# Fitting a minibinder to the helices of a tRNA-binding arm

A helical surface that mixes leucines, valines and alanines with charged and polar side chains poses two problems at once. A binder has to cover the greasy patches, and it has to avoid burying their polar neighbors without a partner. Our target, a Ramlibacter protein containing the tRNA-binding arm domain of valyl-tRNA synthetase, offers such a surface.

Target sequence: MSQVPSHPAIEQARSKTDQVQRDLEVASAELGLTHGALERELPPDVKQGDVAWALHQNKVLERKVQQAAEELEEVTELLEQVKGDGA

Starting binder, a 93-residue minibinder that meets the target with two helices: MKNDDDDDDDDDDDDDEIIKMLKKMMKIIKLAQLNNKLLRLILVSPKHIPKAVRLIKRIDKIIDDDDDIDDDALDELEDEVDDLEEEIEEEEE

The two are predicted to dock like this:
Amino acid sequence: MSQVPSHPAIEQARSKTDQVQRDLEVASAELGLTHGALERELPPDVKQGDVAWALHQNKVLERKVQQAAEELEEVTELLEQVKGDGA
Amino acid sequence: MKNDDDDDDDDDDDDDEIIKMLKKMMKIIKLAQLNNKLLRLILVSPKHIPKAVRLIKRIDKIIDDDDDIDDDALDELEDEVDDLEEEIEEEEE
Repeated sequence: MSQVPSHPAIEQARSKTDQVQRDLEVASAELGLTHGALERELPPDVKQGDVAWALHQNKVLERKVQQAAEELEEVTELLEQVKGDGA
Repeated sequence: MKNDDDDDDDDDDDDDEIIKMLKKMMKIIKLAQLNNKLLRLILVSPKHIPKAVRLIKRIDKIIDDDDDIDDDALDELEDEVDDLEEEIEEEEE
């Protein structure tokens, strides 16, 4: 039923890591939505040259942000293990 | 002073590395937010594409360095993005 509180510093680290992970996921989702909007709404002649490059780099950035979120998910799991051991 | 008098470093203490990672990722979040805003500005005002793309290229360089994201570069970038957004908003009035 009730949980035993873990070490306060570890709990703060877990909470901050979870917050940053969520913010990364939101940022990745927003990049994806904006990419779709530009793909759909910009004329084909505008989606050439530098704009095409920027759209491609947006997908690269979206994936990097997604990967960072996945890395923090693993850190969160590790912090849960430390919380159990440190108690 | 902490509760732990023991300076024995038997454990691989990754707490400092986690804090460094979190700070880097918070900067990546800011860069992603700025990149997203620039793309939305392209959608709203295509005549500003050259300025917006130039800023997106700077974001790409900062992220590709993938070492220590320069706080001054991030601040300057954010200021320029905000300035572009204000310019576009003034033109719509």

All structures and outcomes here come from computer prediction rather than measurement, and real binding may differ. Mutations are always in the binder, and each mutant is compared with the parent, the best design so far.

## I49W+K57T

Taken together, I49W+K57T is predicted to strongly disfavor binding. Both sit on helix 2. Tryptophan keeps isoleucine's contact with target V51 and adds D50. Threonine still touches target W53 but loses lysine's salt bridge to D50, and binder I56 slips off W53. Leaving that aspartate without its charge partner may be costly, though the bulky tryptophan could also be responsible.

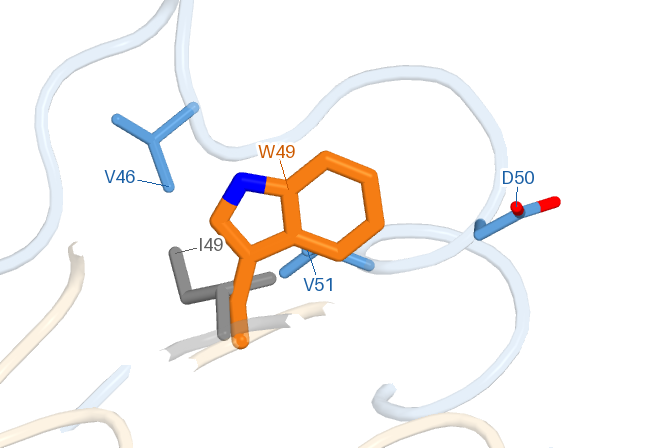
I49W near target V46, D50 and V51, with the old side chain gray, the new one orange and target residues blue. Only one of the repeated predictions is pictured each time, with dashes for its possible hydrogen bonds; the description keeps to bonds found in a majority of the models.

## L22Y

L22Y yields a binder expected to grip about as firmly as the parent. On helix 1, leucine rests against target K16, T17, V20 and L72. Tyrosine gives up V20 and L72 while hydrogen bonding to T17 and the backbone of A13. The polar gains seem to offset the lost packing, and the parent stays.

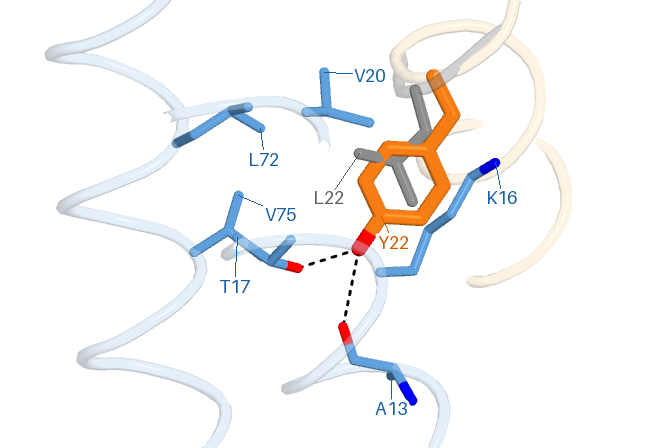
L22Y with target A13, K16, T17, V20, L72 and V75.

## L39F+I63L

The L39F+I63L mutant is modelled to bind far less tightly than the parent. Phenylalanine on helix 1 retains leucine's contacts with target T34, L38 and N58 and reaches A54. On helix 2, I63 lies against target L61 and K64, which leucine only grazes. Crowding at 39 or looser packing at 63 could explain the drop.

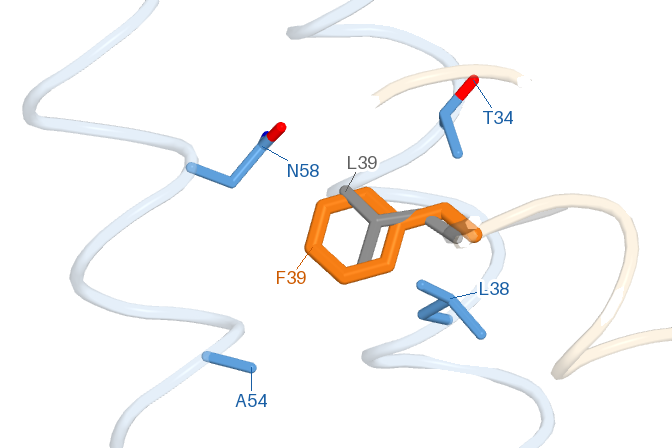
L39F with target T34, L38, A54 and N58.

## M25Y

On its own, M25Y appears to favor binding in the prediction. Methionine on helix 1 covers target L24, A68 and L72. Tyrosine keeps them all and adds a hydrogen bond to E71, although binder M21 loses target V75. A nonpolar ring with a hydroxyl tip plausibly suits a greasy patch bordered by glutamate. This mutant becomes the parent.

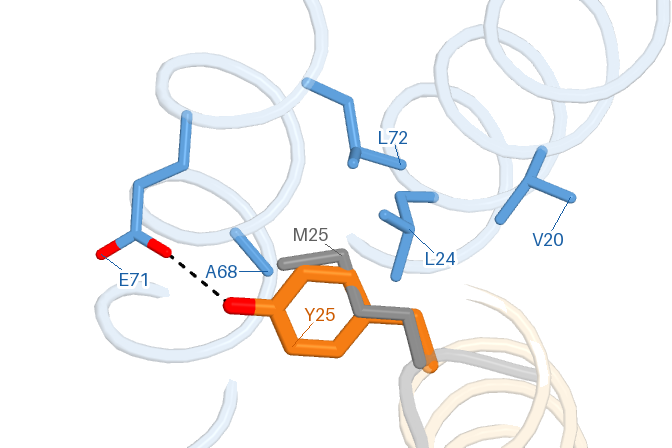
M25Y with target V20, L24, A68, E71 and L72.

## D60E

D60E leaves the predicted grip about as firm as the parent's. Aspartate on helix 2 touches target W53 and hydrogen bonds to Q57, while the longer glutamate keeps only W53. That bond seems dispensable, and the parent is unchanged.

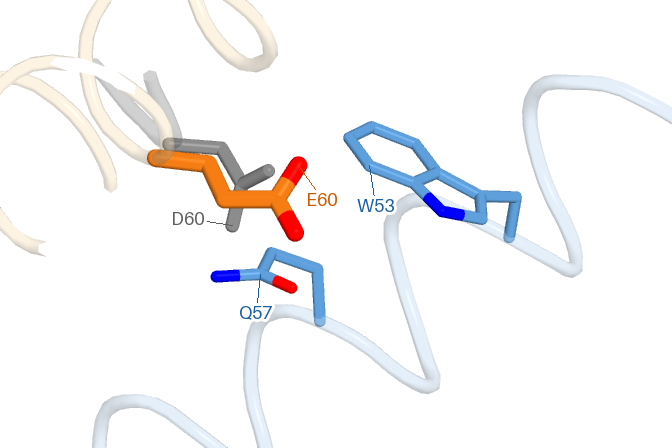
D60E with target W53 and Q57.

## L39R+V53L

With L39R+V53L, computed binding is far weaker than the parent's. Arginine keeps leucine's neighbors, touches target H35, and hydrogen bonds to target T34, N58 and the L31 backbone. Leucine at 53, on helix 2, meets target D50 as valine did.

Elsewhere, helix 1 gains some contacts, but binder M21 and L22 lose target L72, and Y25 loses target L24. The new bonds may not repay burying a charge and disturbing that packing, although V53L could contribute.

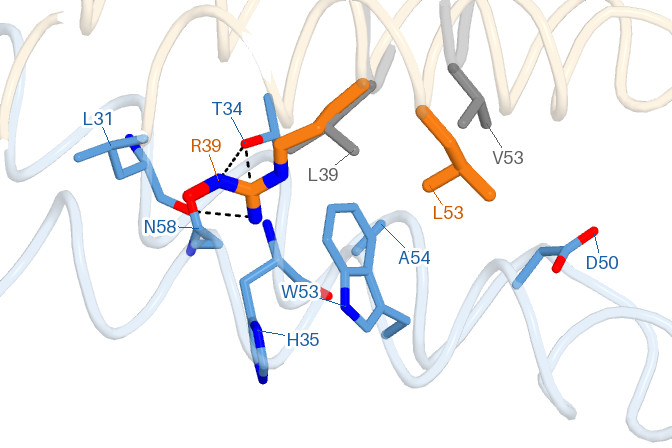
L39R+V53L with target L31, T34, H35, D50, W53, A54 and N58.

## L22V+L43E

As a pair, L22V+L43E is predicted to disfavor binding. Valine loses target V20 and L72, as tyrosine did, but without compensating hydrogen bonds. Further along helix 1, L43 touches target L38, E41 and L42. Glutamate keeps the leucines but brings a negative charge close to E41, and binder N36 loses target E30. Lost packing and repulsion are both plausible causes.

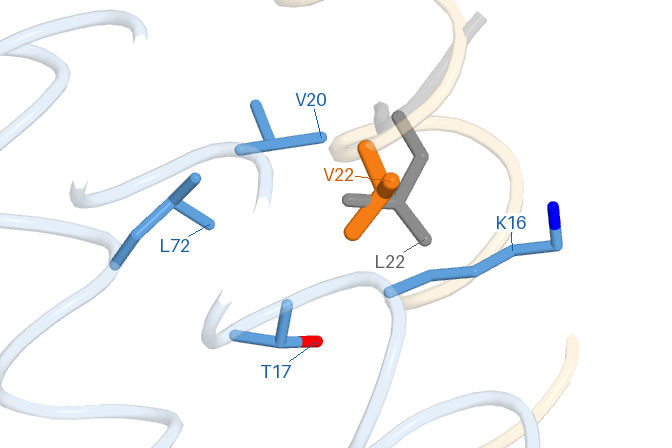
L22V with target K16, T17, V20 and L72.

## M26A+I42K

M26A+I42K gives a binder expected to hold on much less firmly than the parent. Both positions are on helix 1. Methionine lies against target K16 and V20, whereas alanine scarcely reaches V20. Isoleucine at 42 brushes target L42, while lysine brushes D50, V51 and A54 instead.

Binder A32 and L39 gain contacts, but N36, L43 and I56 lose target E30, E41 and A54, respectively. The interface seems to shift, and neither mutation can be singled out.

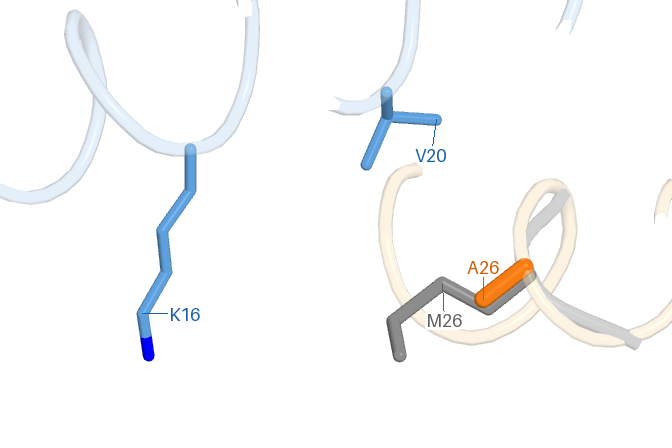
M26A with target K16 and V20.

## D6F

The D6F mutant is modelled to bind about as tightly as the parent. This loop position makes no lasting contact with the target as either aspartate or phenylalanine, so the ring presumably has nothing to cover. The parent stays.

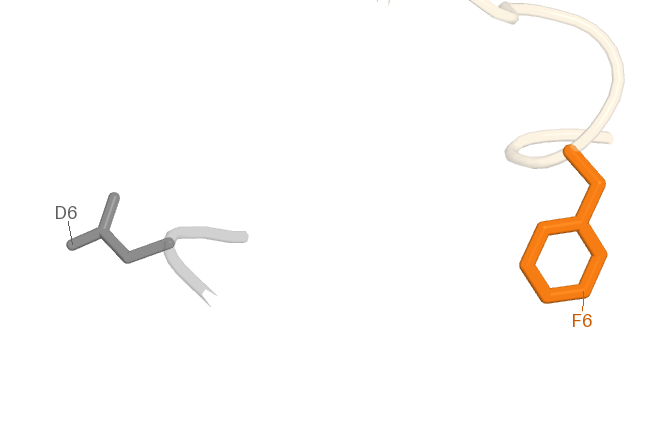
D6F, with the old binder laid onto the new pose and no target residue close enough to draw.

## L39D+I56T

Together, L39D+I56T appears to disfavor binding in the model. Aspartate still touches target T34 and L38 and now hydrogen bonds to N58. On helix 2, I56 sits against target W53 and A54, but threonine only skims A54.

Nearby contacts reshuffle, with binder I42 gaining target L38 and binder R40 losing its hydrogen bond to target T34. Both mutations put polar groups where hydrocarbon met the target, a likely cost.

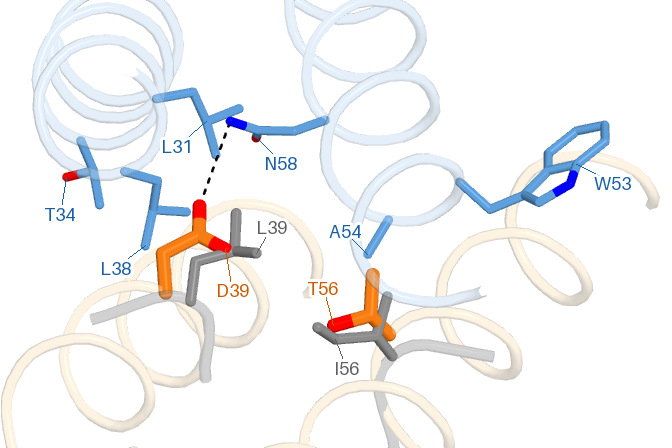
L39D+I56T with target L31, T34, L38, W53, A54 and N58.

## I18L+V53A

I18L+V53A loosens the predicted grip relative to the parent. On helix 1, I18 only grazes target T17 in this parent, while leucine settles against V75. Alanine keeps valine's contact with target D50, and binder N36 loses target L31. These contacts do not clearly explain the decline.

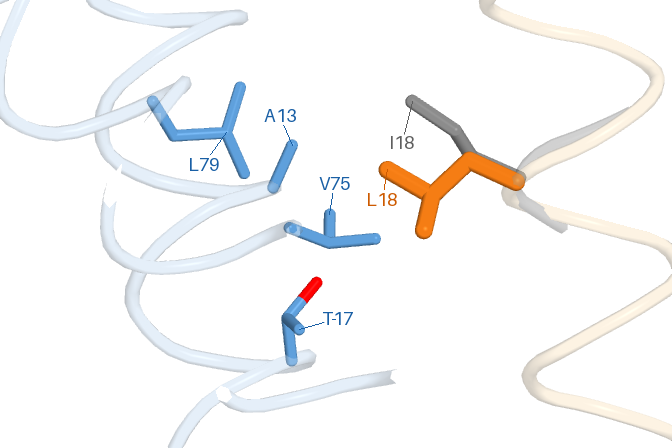
I18L with target A13, T17, V75 and L79.

## P46I+E93Q

The P46I+E93Q mutant is computed to bind more tightly than the parent. In the loop between the binder's helices, proline makes no lasting target contact, while isoleucine lightly brushes target V46. Position 93, at the chain's end, has no stable contact before or after.

So little changes that the contacts hardly explain the gain. Altered loop flexibility or a smaller negative charge might help. Both mutations join M25Y in the new parent.

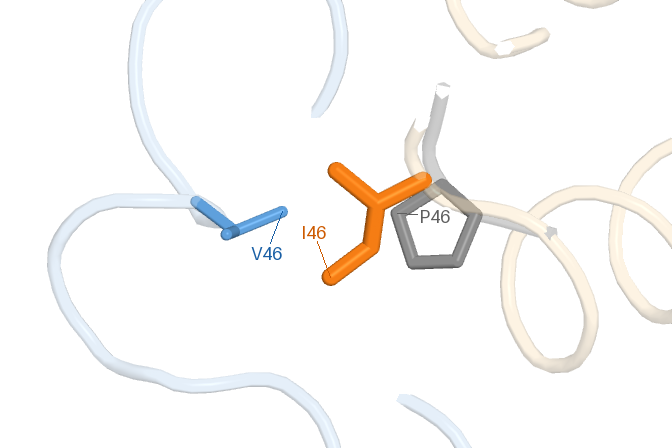
P46I with target V46.

## D7G+M26Q

In combination, D7G+M26Q is predicted to be binding-neutral. Loop position 7 has no persistent target contact either way. Glutamine at 26 lets go of target K16 but keeps V20, suggesting that the K16 contact is expendable. Neither mutation is kept.

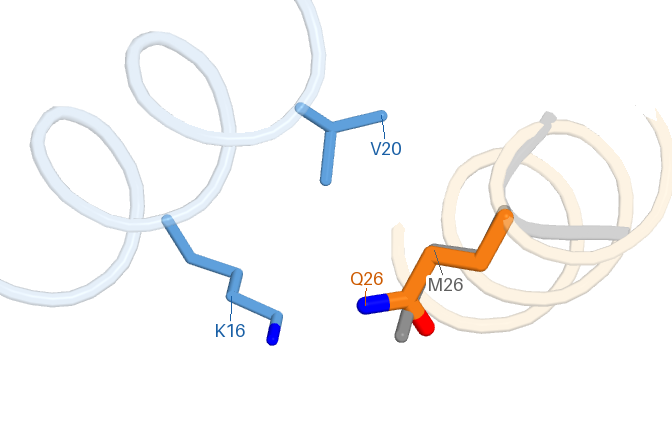
M26Q with target K16 and V20.

## L43V

L43V yields a binder expected to grip less firmly than the parent. Valine touches the same target residues as leucine, L38, E41 and L42, so no lost partner explains the result. The shorter, β-branched side chain may fill the space less well or be less comfortable in a helix.

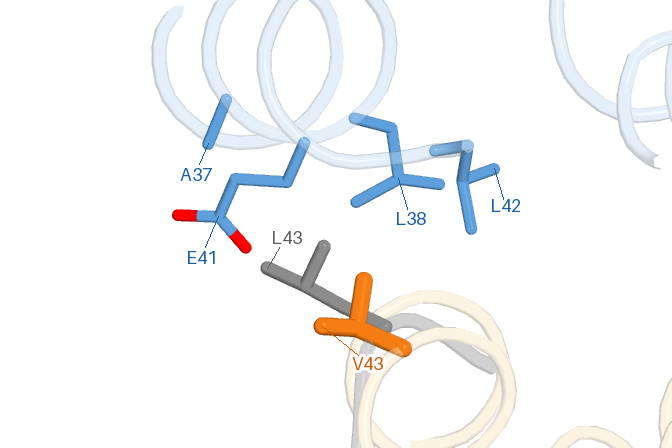
L43V with target A37, L38, E41 and L42.

## Y25V

With Y25V, modelled binding is weaker than the parent's. Valine keeps target L24 and picks up V20, but loses A68, L72 and E71, including the hydrogen bond. Binder I46 sits closer against target V46 without rescuing the mutant. Position 25 apparently needs reach, which both methionine and tyrosine supply.

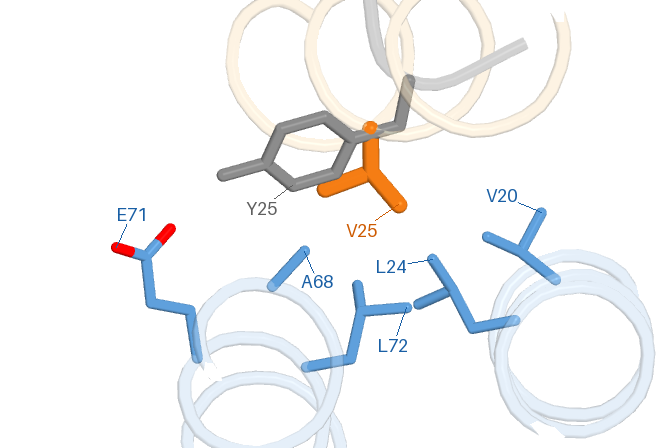
Y25V with target V20, L24, A68, E71 and L72.

## M21L+D64N

Taken together, M21L+D64N appears neutral for predicted binding. On helix 1, methionine touches target E71 and L72, and leucine keeps only L72. On helix 2, asparagine turns the salt bridge with target K64 into a hydrogen bond. These conservative swaps seem to preserve enough, and the parent stands.

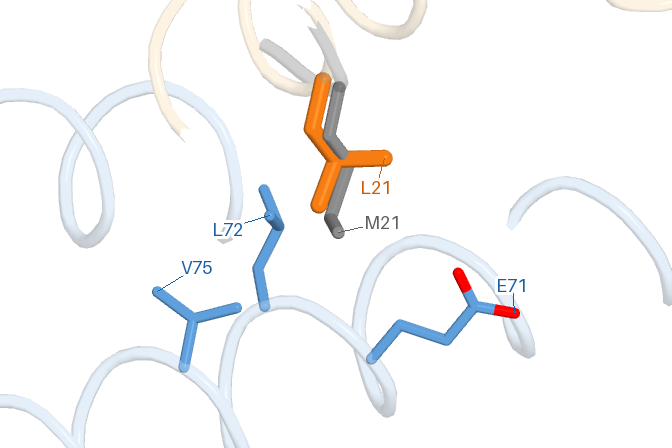
M21L with target E71, L72 and V75.

## What this target wants

The best design carries M25Y+P46I+E93Q. It is predicted to bind far better than the starting binder, and its interface is modelled with confidence.

Final sequence: MKNDDDDDDDDDDDDDEIIKMLKKYMKIIKLAQLNNKLLRLILVSIKHIPKAVRLIKRIDKIIDDDDDIDDDALDELEDEVDDLEEEIEEEEQ

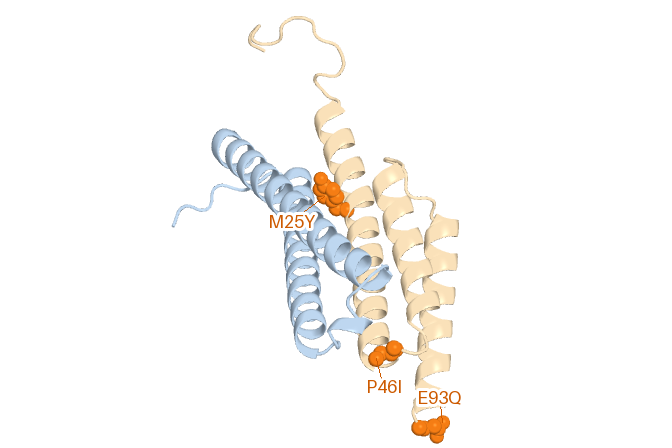
The whole final complex, with the target pale blue, the binder pale orange and side chains that differ from the start as orange spheres.

On helix 1, the predictions favor substantial, mostly nonpolar side chains at 21, 22, 25 and 26, over the target patch around V20, L24 and L72. Tyrosine at 25 has the clearest support, covering the patch while bonding to target E71. Binder N35 and N36, never varied, supply hydrogen bonds to target N58 and T34. Leucine is preferred over valine at 43 and is the safest choice at 39, where every replacement fared worse, though always alongside another mutation.

On helix 2, the predictions favor keeping isoleucines at 49 and 56 against target V51, W53 and A54, valine at 53, and K57 paired with target D50, again on evidence from paired mutations. Polar positions 60 and 64 look more forgiving. I46 and Q93 are supported only as a pair.

The designs predicted to do best avoid shrinking side chains that cover hydrophobic patches, putting charge or extra bulk at 39, and placing an acid beside target E41. A new hydrogen bond looks most useful when the packing around it survives.